# Designing a minibinder against MK0488

The target is protein MK0488 from Methanopyrus kandleri, possibly a single domain of it.

Target sequence: MGEKLTLEEGEFLVRLARKAIVHYLESGKKIEEKPPTQRLAEKRGVFVTLKKYPDDELRGCIGFPEPIKPLVEATVEAAISAATGDPRFPPMRDPSEMEEIKIEVSVLTPPKKLEVDNPKEYVEKIEIGRHGIIVRRGARSGLLLPQVPVEEGWDEIEFLSHACLKAGLPPDWWCSPDCEIYVFEAQVFEEEEPEGPVRERDLAEEQ

The site consists mainly of helices and adjoining loops, which an 86-residue minibinder meets with its strands and loops.

Starting binder: MVRRYELGRFLIIEISDDDDDLQFAFYPKGDRYELKVHDLRIGIPFEKSIVRGLDEDELEELAEFLYNLYKRDPDAFEEYLREYLR

Structure prediction before any mutation:
Amino acid sequence: MGEKLTLEEGEFLVRLARKAIVHYLESGKKIEEKPPTQRLAEKRGVFVTLKKYPDDELRGCIGFPEPIKPLVEATVEAAISAATGDPRFPPMRDPSEMEEIKIEVSVLTPPKKLEVDNPKEYVEKIEIGRHGIIVRRGARSGLLLPQVPVEEGWDEIEFLSHACLKAGLPPDWWCSPDCEIYVFEAQVFEEEEPEGPVRERDLAEEQ
Amino acid sequence: MVRRYELGRFLIIEISDDDDDLQFAFYPKGDRYELKVHDLRIGIPFEKSIVRGLDEDELEELAEFLYNLYKRDPDAFEEYLREYLR
């Protein structure tokens, strides 16, 4: 069950992600933090996104979509991995690099499989600015967070098609009877600037 | 057989015969297209390519050229995607 976090809880996670990265770069060790609320102790999916300020250029994005780890622990691990373990980017080595980075933490509801009679229903059931999606075919999967189609200006068809491409599948794969689509929602908490105020994004307003 | 349709902003050209079935997916990105080709019989994608300076009819002609190249010489096809569509 994915209860909504308060802004204070979201701010805690964003600040924790920053501390975790800096601590790891300085000491090579993961920090350990006691969750200040019960919701922050629950197992939840989470993604940590690092963006260069001010242009919002992606610098790393790693997460755990399944709710298998306590949220605090998952956030620490995702943050470190986004900074040092995203294969698209050189590993961060100097803590001062974080001075030019904004952090965004996405806290996920448990993914639910969409059951449809025909693929056209996916287009009708998926909502831009609300849903993230996971496309699966056996061992292949592609996940897109709900902010992605808003940022890219995609409609539902493009959202589905790009998720298929991310999974290594043809863009029209979601039309196949073998397609498995899961949906989830996220609360997205972000720094307005490096180490600045934290806000919760309203993805419906941003589209 | 050649099948052309739009999927959002993708232009999809699917070309098939008794032996092969390739899907050419073109997505506009600024002043160019990103091309992703999939072998639909075995579900394998080829490397992403970049296409510049073509309109949609010319993209279809490019897909037909690439399909014929694939039929003659799959290694040359992959080299073309890698070296000439950058």

On the target, I157, L165, L169, P170 and P171 offer a nonpolar surface, accompanied by H162 and the acidic E152, E158 and D172. All structures and binding changes here are a computational model's predictions, not observations. Each trial alters the baseline, the best design so far, and is compared with it.

## The nonpolar patch and its surroundings

Trial 1 makes I42→K at a binder loop position with no lasting target contact. Computed binding goes down, and the change is dropped. The lysine finds no partner either. Binder R9 loses its hydrogen bond to the backbone of target G153, though the contacts do not show why.

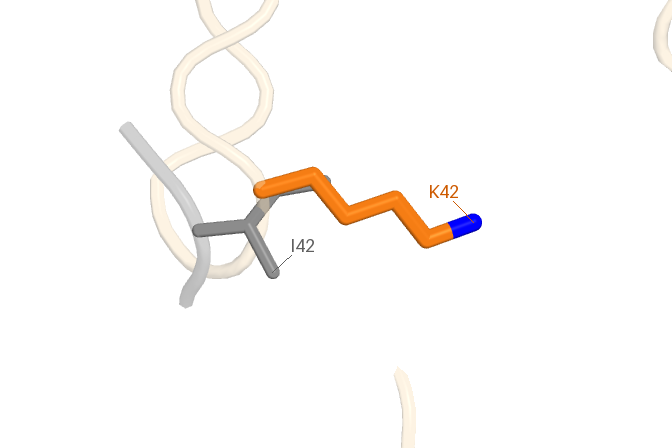
I42→K, with no target residue near enough to draw; close-ups show the old side chain in gray, the new in orange and target residues in blue. Only one of the repeated predictions is pictured each time, with dashes for its possible hydrogen bonds; the discussion ignores those that don't recur across predictions.

Trial 2 combines L7→I + D21→S + Q23→E. Binder L7 rests against target I157, P171 and D172, Q23 hydrogen-bonds to that same aspartate, and D21 has no steady partner. The variant is predicted to bind far worse and is discarded. It has no reliable placement on the target, and this trial cannot assign blame to any one change.

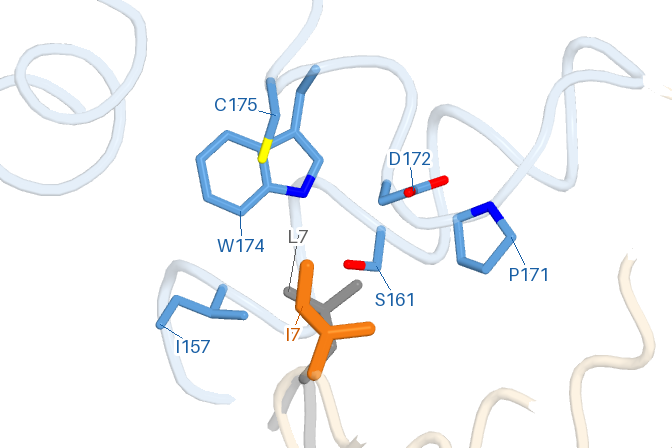
L7→I, with target I157, S161, P171, D172, W174 and C175.

Trial 3, F10→T, replaces a ring on the binder's second strand that lies against target S161, H162, L165 and P171. It comes out far behind in the prediction, with no dependable bound arrangement. Small, polar threonine probably cannot cover the surface that phenylalanine buries.

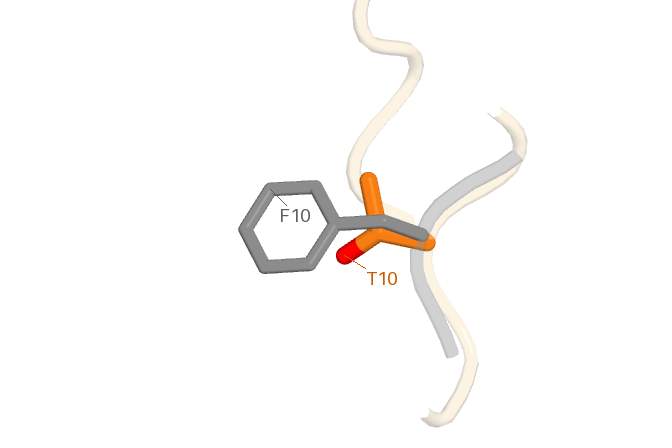
F10→T, with the old binder laid onto the new pose and no target residue in drawing range.

Trial 4 makes L7→T, at the binder leucine touching target I157, P171 and D172. Computed binding drops sharply, so the starting design remains the baseline. The binder's placement becomes uncertain. Threonine is shorter, more polar and branched close to the backbone, all of which may suit this patch poorly.

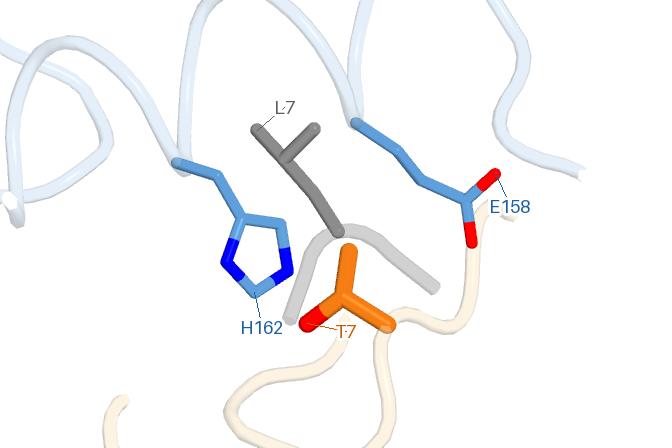
L7→T, with the old binder laid onto the new pose and target E158 and H162 drawn.

## The target loop from G168 to D172

In trial 5, H38→W replaces a fourth-strand histidine that touches target L169 and P170 and hydrogen-bonds to the L169 backbone. The change is predicted to impair binding and is not kept. Tryptophan additionally reaches target L165 and P171, but its hydrogen bond goes to the G168 backbone instead. Binder L7 gains target W174, while binder K36 and R9 lose their contacts with L165 and G153, respectively. The larger ring may unsettle its neighbors, and extra packing apparently cannot replace the original fit.

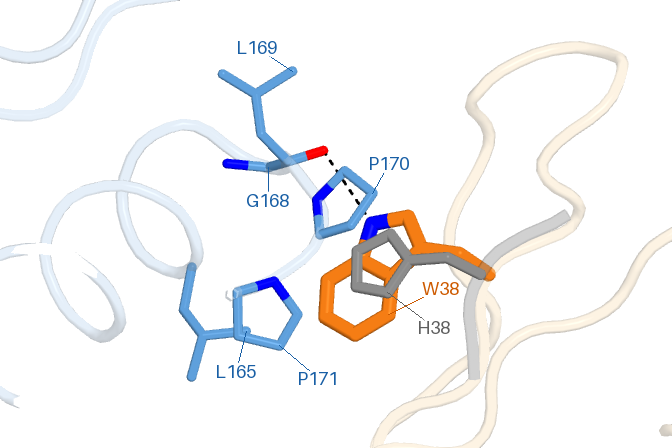
H38→W, with target L165 and G168 through P171.

Trial 6 makes Y5→R on the first strand, where tyrosine hydrogen-bonds to target D172. Computed binding is essentially unchanged, and the baseline keeps tyrosine. Arginine forms a salt bridge with D172, seemingly trading one polar contact for another of similar worth.

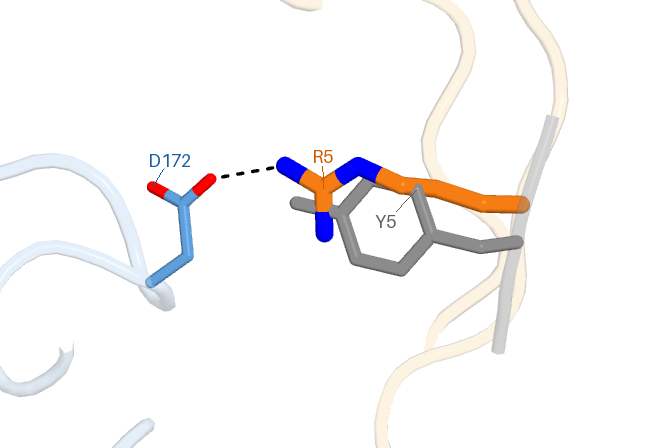
Y5→R beside target D172.

## The binder's third strand

Trial 7 joins D20→Y + L22→V + Y84→K, the first two on the third strand and the other on the second helix. None of the old residues steadily touches the target. The combination is predicted to bind better and becomes the baseline. The new residues make no steady contact either, so the interface does not explain the gain, and no single change can be credited yet.

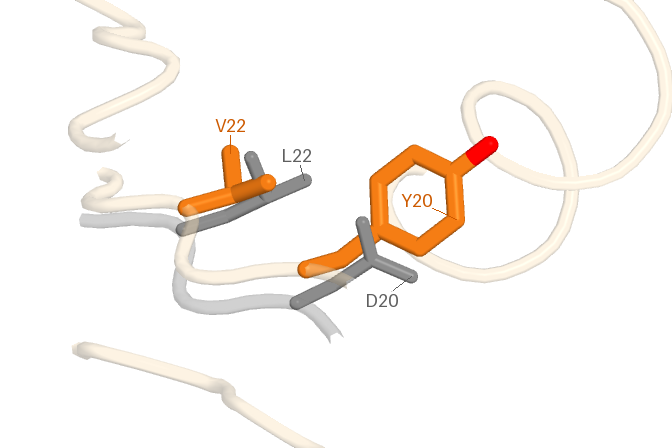
D20→Y + L22→V, with no target residue close enough to show.

Trial 8, Q23→D, replaces the glutamine that hydrogen-bonds to target D172. It is expected to hurt binding badly and is set aside. The hydrogen bond gives way to two neighboring negative charges, which probably repel, even though binder E14 no longer sits close to D172.

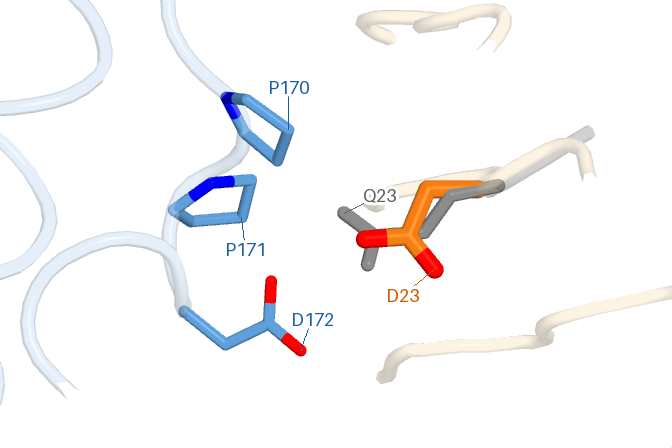
Q23→D, with target P170, P171 and D172.

Trial 9 makes Q23→E, replacing the same partner of target D172. The prediction is about level with the baseline, so glutamine stays. Glutamate also puts a negative charge near D172, and binder E14 is again farther from it, while binder P45 gains contact with target G168. Charge alone therefore cannot explain trial 8. Glutamate's extra length may let it position its charge more tolerably.

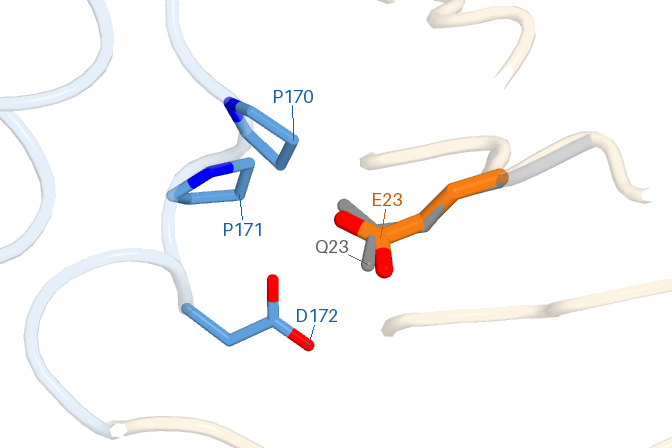
Q23→E, with target P170, P171 and D172.

In trial 10, Y27→F removes the hydroxyl from a tyrosine that hydrogen-bonds to target W154 and leans on H162. Computed binding goes up, and the change is carried forward. The ring now lies against target E158 as well as H162, and binder K29 gains a salt bridge to target E152. Freed of its hydrogen bond, the ring may settle into a better position.

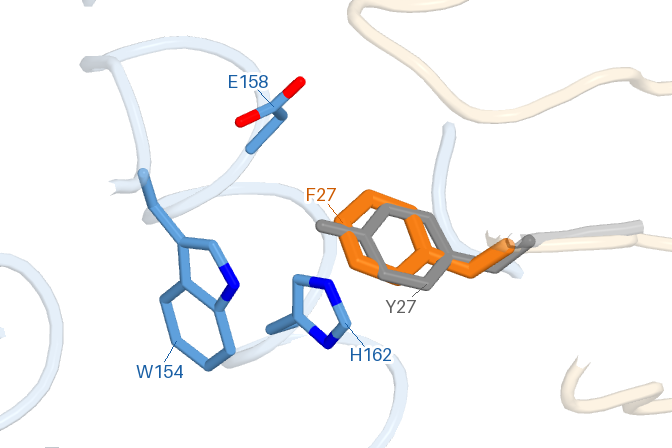
Y27→F, with target W154, E158 and H162.

Trial 11, V22→L, restores the original residue at a position without steady target contact. It comes out behind in the prediction, so valine stays. Leucine does not engage the target either, but the bridge between binder K29 and target E152 disappears. This suggests that valine helps indirectly, perhaps through its preference for strands.

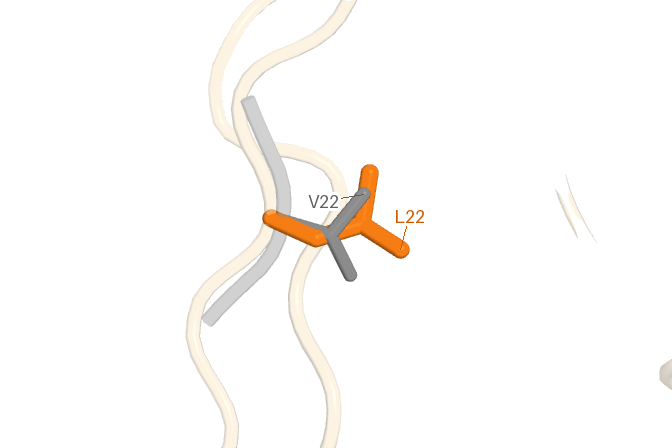
V22→L, with no target residue near enough to appear.

## The rim and center of the patch

Trial 12 makes P45→A on the fifth strand, where proline sits against target G168. The change is predicted to improve binding slightly and joins the baseline. Alanine only grazes G168, so added contact is not the explanation. Restoring a backbone NH and easing proline's constraint may suit the strand.

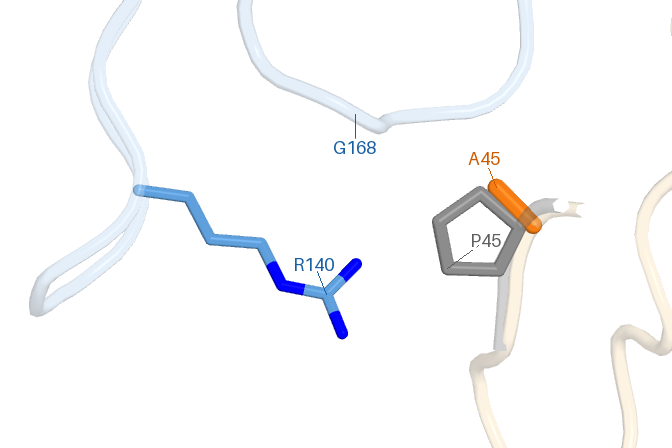
P45→A, with target R140 and G168.

Trial 13 combines G8→N + F10→Q + H38→L. Binder G8, in a loop, brushes target I157 and E158. F10 covers target S161, H162, L165 and P171, and H38 holds target L169 and P170. Computed binding falls steeply, and the baseline stands. No trustworthy complex emerges. Losing the F10 ring is a plausible cause given trial 3, but the effects cannot be separated.

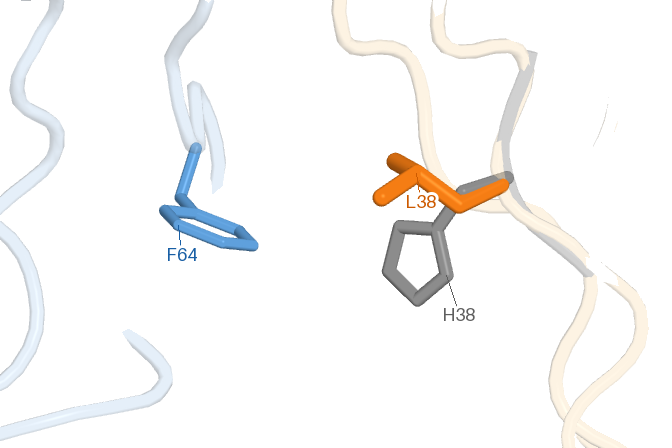
H38→L, with the old binder laid onto the new pose and target F64 drawn.

Trial 14 makes L7→I alone, at the leucine meeting target I157, P171 and D172. This variant is predicted to bind worse, and leucine is retained. Isoleucine keeps I157 and D172 but trades P171 for W174, while binder A45 settles against target G168. Like threonine, it branches near the backbone, so shape probably matters alongside hydrophobicity.

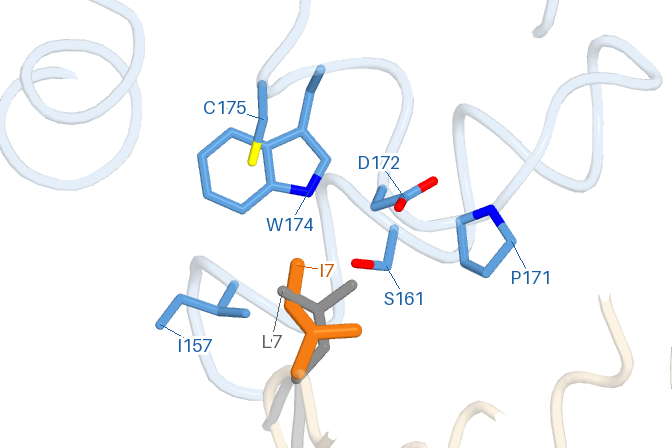
L7→I, with target residues including I157, P171, D172 and W174.

Trial 15 brings together Y20→V + F27→Y + H38→F. Binder Y20 has no steady partner, F27 touches target E158 and H162, and H38 meets target L169 and P170. The design comes out far behind in the prediction and is dropped. V20 stays out of contact, while Y27 regains the bond to target W154 and leaves E158. F38 adds packing against target L165 and P171 but cannot hydrogen-bond to L169. Elsewhere, binder L7 and I12 gain packing, R9 swaps the target's G153 backbone for that of E152, and binder G43 loses its backbone bond to target R140. Trials 5 and 10 suggest that positions 38 and 27 both contribute, though neither is isolated here.

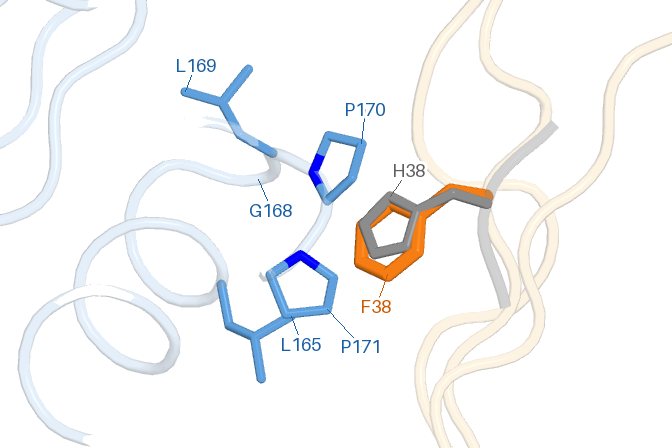
H38→F, with target L165 and G168 through P171.

## The whole interface

The best design carries D20→Y + L22→V + Y27→F + P45→A + Y84→K. It is predicted to bind far better than the start, with a confidently modelled interface.

Final binder: MVRRYELGRFLIIEISDDDYDVQFAFFPKGDRYELKVHDLRIGIAFEKSIVRGLDEDELEELAEFLYNLYKRDPDAFEEYLREKLR

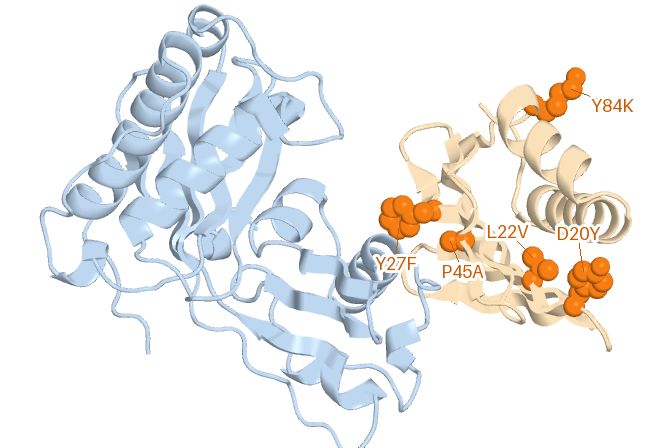
The final complex, with the target pale blue, the binder pale orange and side chains that differ from the start as orange spheres.

The predictions favor a binder that covers the nonpolar patch around target P171 with leucine at 7 and phenylalanine at 10, while histidine at 38 hydrogen-bonds to the target's L169 backbone. Phenylalanine is preferred to tyrosine at 27, against target E158 and H162. Around this core, target D172 takes tyrosine or arginine at binder position 5 and glutamine at 23, with glutamate tolerated. Binder R9 and K29 pair with target E158 and E152, although neither is varied. Valine at 22 and, slightly, alanine at 45 appear to help indirectly.

The predictions disfavor threonine or isoleucine at 7, polar replacements at 10, aspartate at 23, larger rings at 38 and lysine at 42.